# A Paired-Helix Minibinder on an LprI Family Protein

The target is a lysozyme inhibitor LprI family protein from *Acinetobacter baumannii*, possibly a single domain of it.

Target sequence: MNECYKKEVQKSDKKIMQVYTNYKNTLSANEQKNLLEVQRSWISYKMKQCNFEVASYGTIAGQLHAQCMINMNNRRINELKYMQDCGLESSSNFCMNYRPA

Starting binder sequence: MLTREEIKERIEDLGMKIFDAVEDANDENYEKLAAIFSFAFANFLVLTEEQVEELEDMVDELE

Folding the sequences together gives this model.
């Protein structure tokens, strides 16, 4: 098994933790609580989705599982950054209703 | 003895505990928490109940 993927997963996890924390810190206490609940649901989804994607390859599809985890993290990182950028605008938050594909 | 599904649920709970803990973590503890998170989720299919308890204890000490 290629050990490089384990280091790449850890780097990716550190990144999403940083991005999540940066966004959380721009929010009110009530919004922070709500974001934590959303993030909990996302973690559960990621774990189940990546488990589903590798199920046909057996229980030890380490590199494929790592790739799934990194891809899911990258998508969530983009979402969190988008939401933070939208919240920095002083005049309108209509961008929350629009999400790039 | 916990089922595999119950162990997976505890790993999810551990992941959220880590996300909560990293906000107040210094640089050293941030690195340790991230390493625990990555290890737990890379091995979630095979971790035993005892291993999960060890990871939970490590996180508790870093909070």
């Amino acid at each position: 098994m290629n050990e490089c993927y384990k280091k790449e997963v850890q780097k990716s996890d550190k990144k999403i933790m940083q991005v999540y924390t940066n966004y959380k810190n721009t929010l009110s206490a009530n919004e922070q609580k709500n974001l934590l609940e959303v993030q909990r649901s996302w973690i559960s989804y990621k774990m189940k989705q990546c488990n589903f994607e590798v199920a046909s390859y057996g229980t030890i599809a380490g590199q494929l599982h790592a790739q799934c985890m990194i891809n899911m993290n990258n998508r969530r990182i983009n979402e969190l950054k988008y939401m933070q950028d939208c919240g920095l605008e002083s005049s309108s938050n209509f961008c929350m209703n629009y999400r790039p594909a | 003895m916990l089922t595999r599904e119950e162990i997976k649920e505890r790993i999810e709970d551990l992941g959220m505990k880590i996300f909560d803990a990293v906000e107040d973590a210094n640089d050293e503890n941030y690195e340790k928490l991230a390493a625990i998170f990555s290890f737990a989720f890379a091995n979630f299919l095979v971790l035993t109940e005892e291993q999960v308890e060890e990871l939970e204890d490590m996180v508790d000490e870093l909070e």

Every structure and ranking below was computed, and none has been confirmed by experiment.

## 1. p.Phe41Met

The first candidate carried one mutation in the binder's helix 2, p.Phe41Met. The original phenylalanine lay against Ile43 and Met47 of the target.

The candidate was predicted to rank far better than the starting design, and it became the best design so far. Met41 kept its contact with target Met47 and added target Met69, while the contact with Ile43 dropped out. Methionine is nonpolar, so it probably suits this greasy patch, though one exchanged contact hardly accounts for so large a gain.

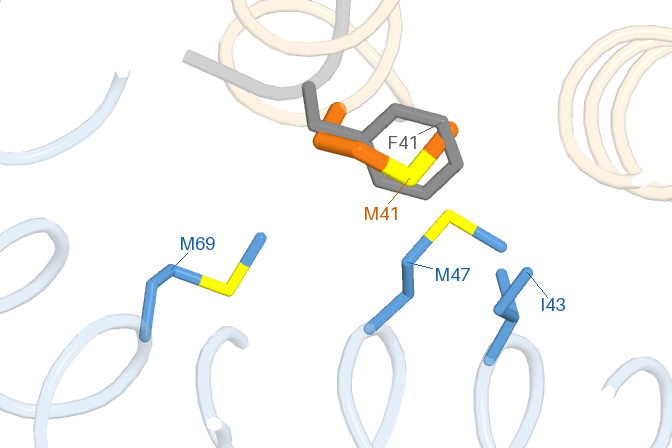
Close-up of p.Phe41Met, with the old side chain in gray, the new one in orange and target residues Ile43, Met47 and Met69 in blue. In every panel, a dashed line is a polar contact in that particular model; some don't hold up in repeat predictions, and the text doesn't count them.

## 2. p.Glu9Gln/p.Ala35Val

Two mutations were made together on the Met41 design. Binder Glu9, in helix 1, only grazed target Arg40, and binder Ala35, in helix 2, only grazed target Gln10.

This candidate ranked far worse by prediction, so both positions kept their original residues. The binder could not be placed with confidence, leaving no new contacts to read. Glutamine lacks the negative charge that could attract Arg40, which may have mattered, but the pair does not show which mutation did the harm.

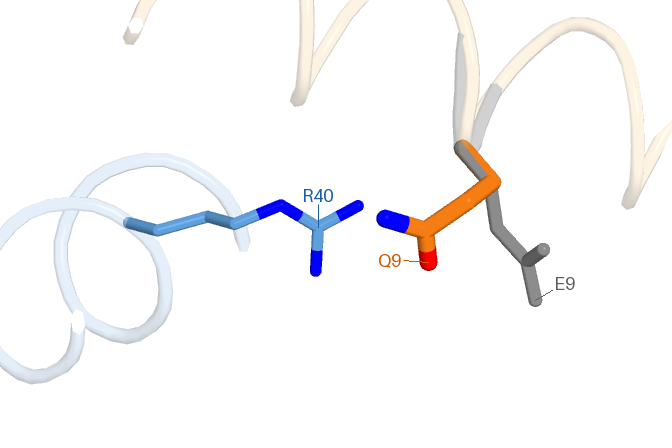
Close-up of p.Glu9Gln, the candidate laid onto the earlier design's pose, with target residue Arg40.

## 3. p.Phe19Met

Phe19 sits in the binder's helix 1. In the best design so far it packed against five target residues: Ile16, Met17, Tyr20, Gln39 and Ile43. The mutation was p.Phe19Met.

The prediction put the candidate far behind, and Phe19 stayed. Met19 reached only Met17 and Tyr20 of the target, and neighbouring binder Met16 lost its contact with Ile43. Methionine is nonpolar too, but it lacks the broad aromatic ring, which is probably why it covered less of this surface.

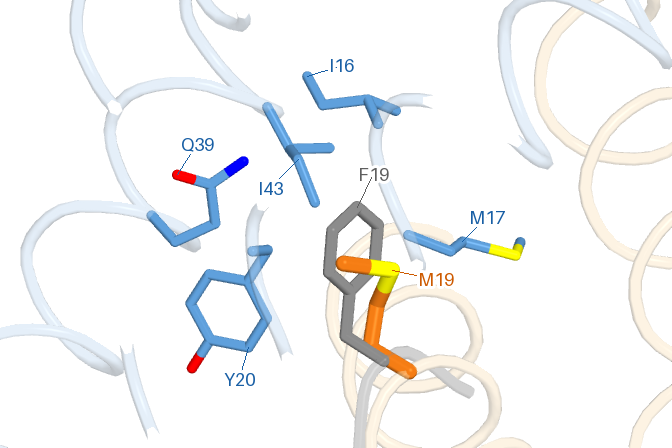
Close-up of p.Phe19Met, with target residues Ile16, Met17, Tyr20, Gln39 and Ile43.

## 4. p.Ala35His

Here the small Ala35 of helix 2, in slight contact with target Gln10, was replaced by histidine.

The candidate was predicted to rank far worse and was set aside. His35 made only slight contact with target Lys14, and the whole binder shifted. Binder Lys8 gained a hydrogen bond and packing with Asn51, and binder Glu12 gained a salt bridge with Lys48. Against that, binder Asp13 lost its salt bridge with Arg40, Asp20 lost its own with Lys24, and Met16 left Gln39. Histidine is much larger than alanine, so crowding may have forced the shift.

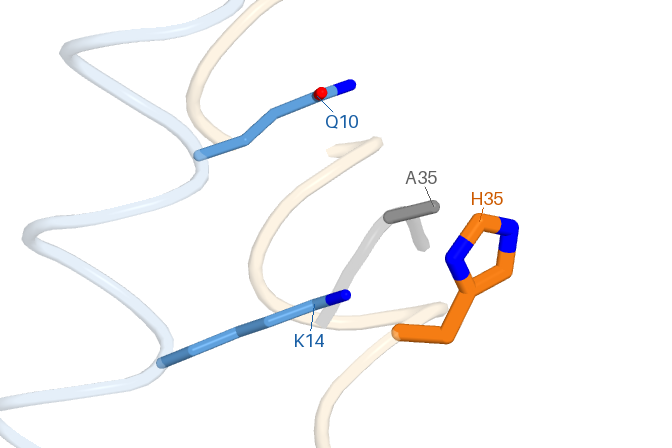
Close-up of p.Ala35His, with target residues Gln10 and Lys14.

## 5. p.Asp20Arg/p.Phe44Met

Asp20, in the binder's helix 1, formed a salt bridge with target Lys24. Phe44, in the loop after helix 2, packed against target Met47. Both were changed at once.

Computed to rank far worse, the candidate left the best design so far untouched. No reliable placement emerged, so the contacts of Arg20 and Met44 are unknown. Arginine would bring a positive charge towards a lysine, a plausible source of repulsion, but the two effects cannot be separated.

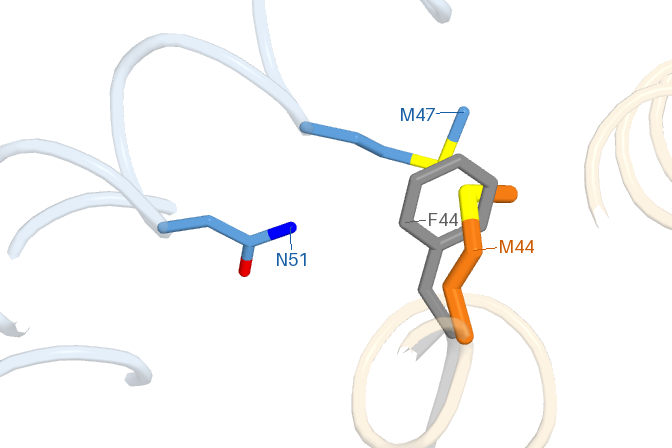
Close-up of p.Phe44Met, with target residues Met47 and Asn51.

## 6. p.Ser38Leu

Ser38, in helix 2, packed on target Gln10 and formed a hydrogen bond to target Asp13. The mutation exchanged it for leucine.

Again the predicted rank was far worse, and Ser38 was kept. The model gave no dependable pose to compare. Leucine is bulkier and its side chain cannot form hydrogen bonds, so it was probably a poor match for these polar neighbours.

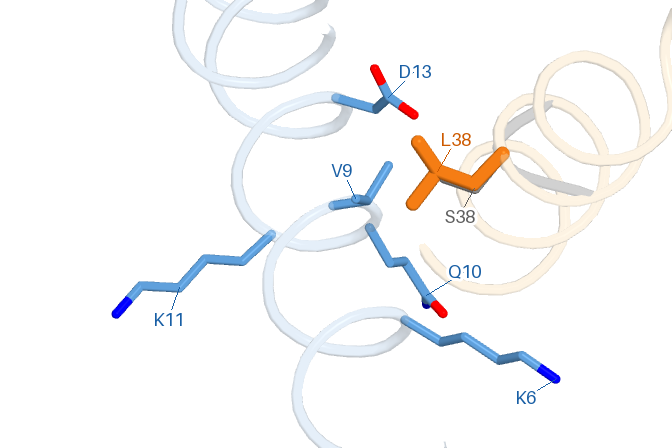
Close-up of p.Ser38Leu, the candidate laid onto the earlier design's pose, with target residues Lys6, Val9, Gln10, Lys11 and Asp13.

## 7. p.Glu31Ser

In helix 2, Glu31 packed on target Lys14 and held it in a salt bridge. The mutation put serine in its place.

The candidate was predicted to rank far worse, and Glu31 remained. Ser31 still formed a hydrogen bond to Lys14, but the salt bridge and the packing were gone. Serine is short and uncharged, and the lost charge attraction is the likeliest reason for the drop.

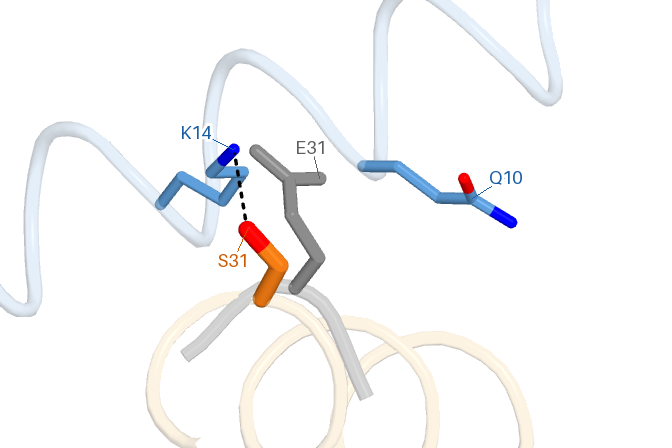
Close-up of p.Glu31Ser, with target residues Gln10 and Lys14.

## 8. p.Phe19Leu

Position 19 in helix 1 was changed again, this time to leucine. Phe19 still packed on target residues Ile16, Met17, Tyr20, Gln39 and Ile43.

By prediction this candidate, too, ranked far worse, and the phenylalanine stayed. Leu19 touched only Tyr20 of the target. Nearby, binder Glu12 lost its packing on Ser44 and binder Met16 its packing on Gln39. Leucine is nonpolar but smaller than phenylalanine, so it probably left much of the surface uncovered.

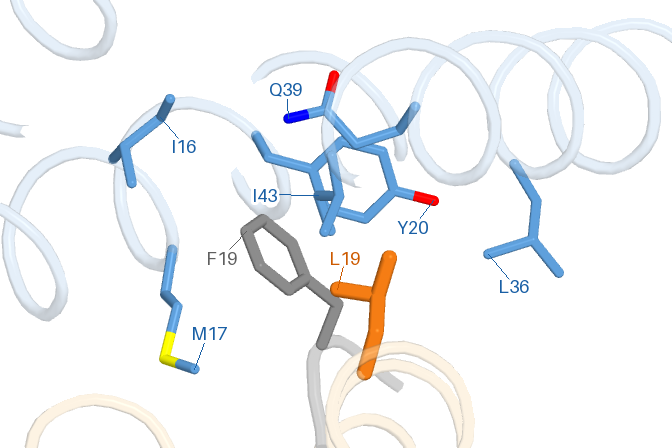
Close-up of p.Phe19Leu, with target residues Ile16, Met17, Tyr20, Leu36, Gln39 and Ile43.

## 9. p.Phe19Ser/p.Glu23Asp

Two helix 1 mutations were combined. Phe19 had the five target contacts already described, while Glu23 packed on target Thr21 and formed a salt bridge with target Lys24.

The candidate was predicted to rank far worse, and neither mutation was carried forward. It had no trustworthy pose. Serine is small and polar, a likely poor substitute for a large aromatic ring, whereas aspartate keeps glutamate's charge. Even so, the pair alone does not assign the blame.

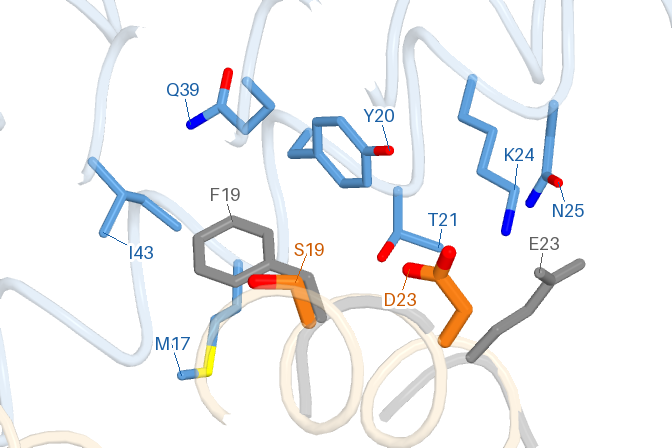
Close-up of p.Phe19Ser/p.Glu23Asp, the candidate laid onto the earlier design's pose, with target residues Met17, Tyr20, Thr21, Lys24, Asn25, Gln39 and Ile43.

## 10. p.Glu12Ala

Glu12, in helix 1, formed a hydrogen bond to target Ser44 and packed on Ser44 and Met47. The mutation cut it back to alanine.

This candidate was predicted to rank better, and it became the best design so far, carrying Ala12 alongside Met41. Ala12 packed on target Arg40 and Ser44. Around it, binder Glu9 gained a salt bridge with Arg40, Ile11 packed on Met47, and Met16 packed on Tyr20. The smaller side chain may have made room for these neighbours, repaying the lost hydrogen bond.

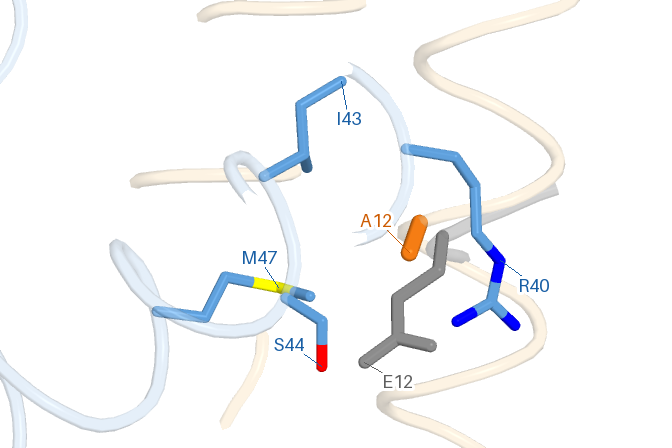
Close-up of p.Glu12Ala, with target residues Arg40, Ile43, Ser44 and Met47.

## 11. p.Glu23Asp/p.Phe44Ser

Glu23 now packed on target Thr21, with a salt bridge to Lys24 and a hydrogen bond to Asn25. Phe44, in the loop, packed on target Met47 and Asn51. Both were mutated together.

The candidate was predicted to rank better, and both mutations joined the best design so far. Asp23 kept all of Glu23's contacts and also packed on Lys24. Ser44 still packed on Met47 and formed a hydrogen bond to Asn51. Elsewhere, binder Lys8 gained Met47 and Asp20 gained Leu36, while Ala12 lost Arg40 and Met16 lost Tyr20 and Gln39. Serine's polarity probably suits Asn51, but the gain belongs to the pair.

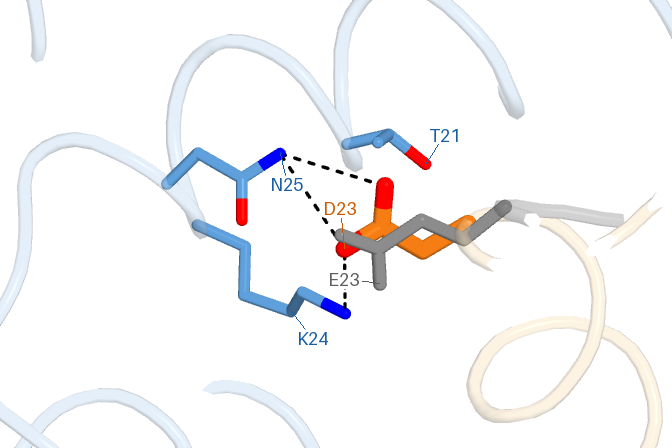
Close-up of p.Glu23Asp, with target residues Thr21, Lys24 and Asn25.

## 12. p.Phe37Tyr/p.Ser44Glu

Phe37, in helix 2, packed on target Asp13, Met17 and Ile43. Ser44 had its packing on Met47 and its hydrogen bond to Asn51. The mutations were made together.

The predicted rank was far worse, so Phe37 and Ser44 stayed. Yet Tyr37 and Glu44 reproduced every listed contact of the residues they replaced. Binder Asp20 even gained a salt bridge with Lys24, though Lys8 lost Met47, Ile18 lost Met17, and Glu9 lost its backbone hydrogen bond to Arg40. These changes do not clearly explain so large a fall, nor do they separate the two mutations.

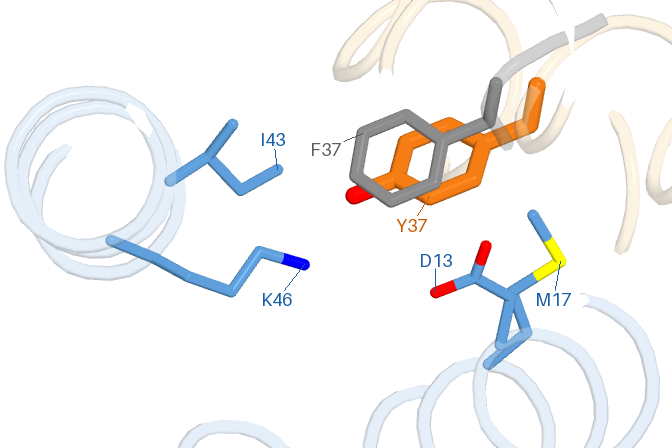
Close-up of p.Phe37Tyr, with target residues Asp13, Met17, Ile43 and Lys46.

## 13. p.Tyr30Phe

Tyr30, in helix 2, used its side chain to hydrogen bond to the backbone of target Lys14 and Gln18, and it packed on Lys14 and Met17. The mutation removed only its hydroxyl group.

The candidate was predicted to rank about the same, and the best design so far kept Tyr30. Phe30 gave up the hydrogen bonds but packed on Lys14, Met17 and Gln18. Binder Glu9 gained a hydrogen bond to Ser44, and Ile18 lost Met17. The aromatic ring, common to both residues, probably supplies most of what matters here.

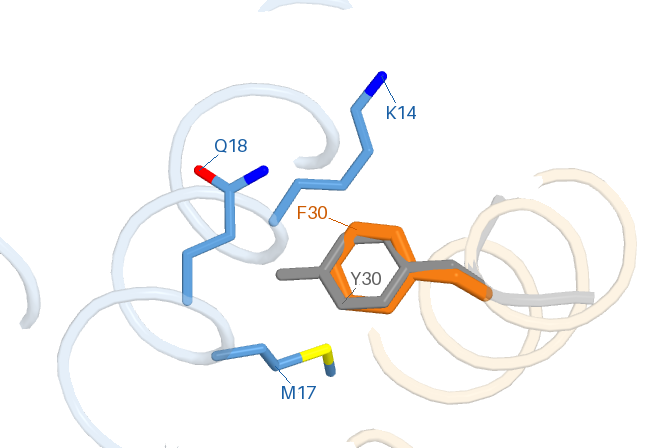
Close-up of p.Tyr30Phe, with target residues Lys14, Met17 and Gln18.

## 14. p.Ala35Val

Valine was placed at position 35 of helix 2, this time on its own. Ala35 still made only slight contact with target Gln10.

The prediction showed no real change in rank, and Ala35 was retained. Val35 packed properly on Gln10, but binder Ile18 and Phe37 both lost Met17, and Ser38 lost its hydrogen bond to Asp13. Valine is only modestly larger than alanine, and its new contact was probably offset by these losses.

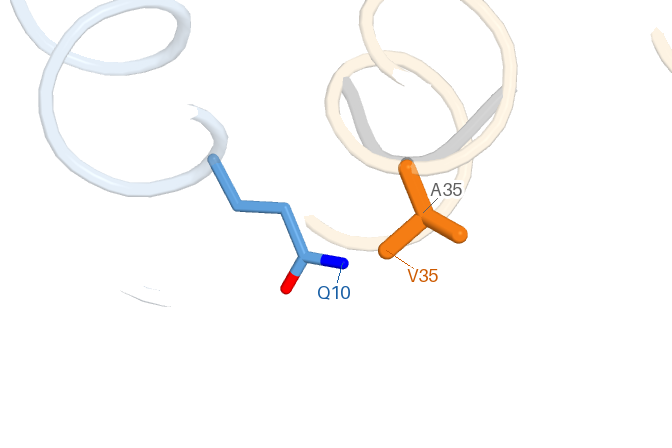
Close-up of p.Ala35Val, with target residue Gln10.

## 15. p.Phe19Glu/p.Ser38Gln

This candidate joined a helix 1 mutation to a helix 2 mutation. Phe19 packed on target Ile16, Met17, Tyr20, Gln39 and Ile43; Ser38 packed on Gln10 and hydrogen bonded to Asp13.

It was predicted to rank far worse, and both original residues stayed. The pose was too uncertain to yield contacts. A charged glutamate is probably ill suited to the largely nonpolar surface under Phe19, but glutamine's share remains unknown.

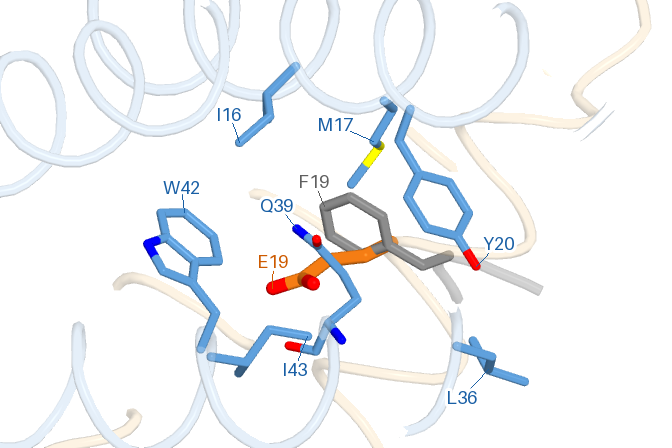
Close-up of p.Phe19Glu, the candidate laid onto the earlier design's pose, with target residues Ile16, Met17, Tyr20, Leu36, Gln39, Trp42 and Ile43.

## 16. p.Glu5Arg

Glu5, near the start of helix 1, formed a salt bridge with target Lys48. The mutation reversed its charge.

The candidate was predicted to rank far worse, and Glu5 was kept. Arg5 held no steady contact with the target. Binder Glu9 lost its salt bridges with Arg40 and Lys48 and its backbone hydrogen bond to Arg40. New packing by binder Lys8 on Asn51, Met16 on Ile43 and Ser38 on Lys14 did not make up for this. Repulsion between arginine and the target's basic residues is the likely cause.

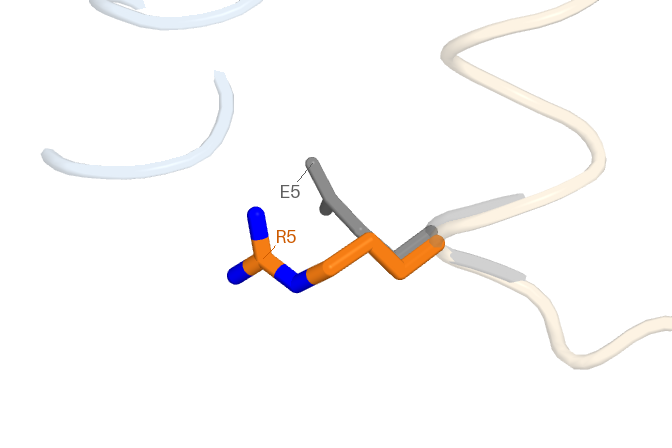
Close-up of p.Glu5Arg, the old binder laid onto the new pose, with no target residue close enough to be drawn.

## 17. p.Ser44Leu

Ser44, in the loop, packed on target Met47 and hydrogen bonded to target Asn51. The mutation replaced it with leucine.

The candidate was predicted to rank far worse, and Ser44 stayed. No confident placement was obtained. Leucine's side chain cannot hydrogen bond to Asn51, which may be part of the reason.

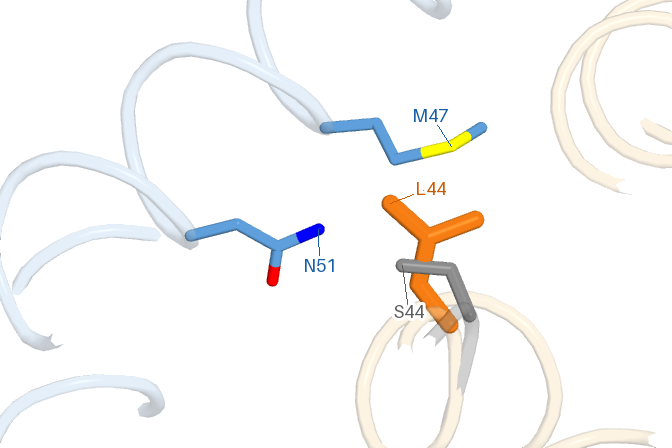
Close-up of p.Ser44Leu, the candidate laid onto the earlier design's pose, with target residues Met47 and Asn51.

## The best design overall

The best design overall was the one from the eleventh trial, carrying p.Glu12Ala/p.Glu23Asp/p.Phe41Met/p.Phe44Ser. It was predicted to rank far better than the starting design, with a confidently modelled interface.

Final binder sequence: MLTREEIKERIADLGMKIFDAVDDANDENYEKLAAIFSFAMANSLVLTEEQVEELEDMVDELE

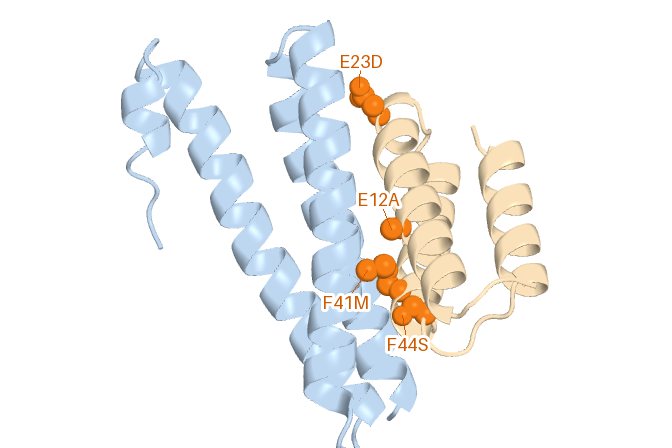
The whole final complex, with the target in pale blue, the binder in pale orange and the side chains that differ from the start as orange spheres.

## What this target wants from a binder

The predictions favor a large aromatic anchor at position 19, set among target residues Ile16, Met17, Tyr20, Gln39 and Ile43. Methionine and leucine each fell far short there, and serine and glutamate failed within pairs. Position 41 favors methionine over phenylalanine, near target Met47 and Met69. Position 30 needs an aromatic ring, with or without the hydroxyl group.

The target's basic residues call for acids: Glu5 for Lys48, Glu31 for Lys14. Losing either charge was costly in the predictions. Asp23 serves Lys24 well, though it came in together with Ser44. Acids are not welcome everywhere, since alanine outranked glutamate at position 12.

Position 38 favors a small polar serine beside target Gln10 and Asp13; leucine is best avoided, and glutamine was tried only in a pair. Position 35 tolerates alanine or valine, but not histidine. In the loop, Ser44 is predicted to be far better than leucine, while methionine and glutamate there were tested only alongside other mutations. The changes at positions 9, 20 and 37 were likewise never isolated, so the cautious choice is to keep Glu9, Asp20 and Phe37.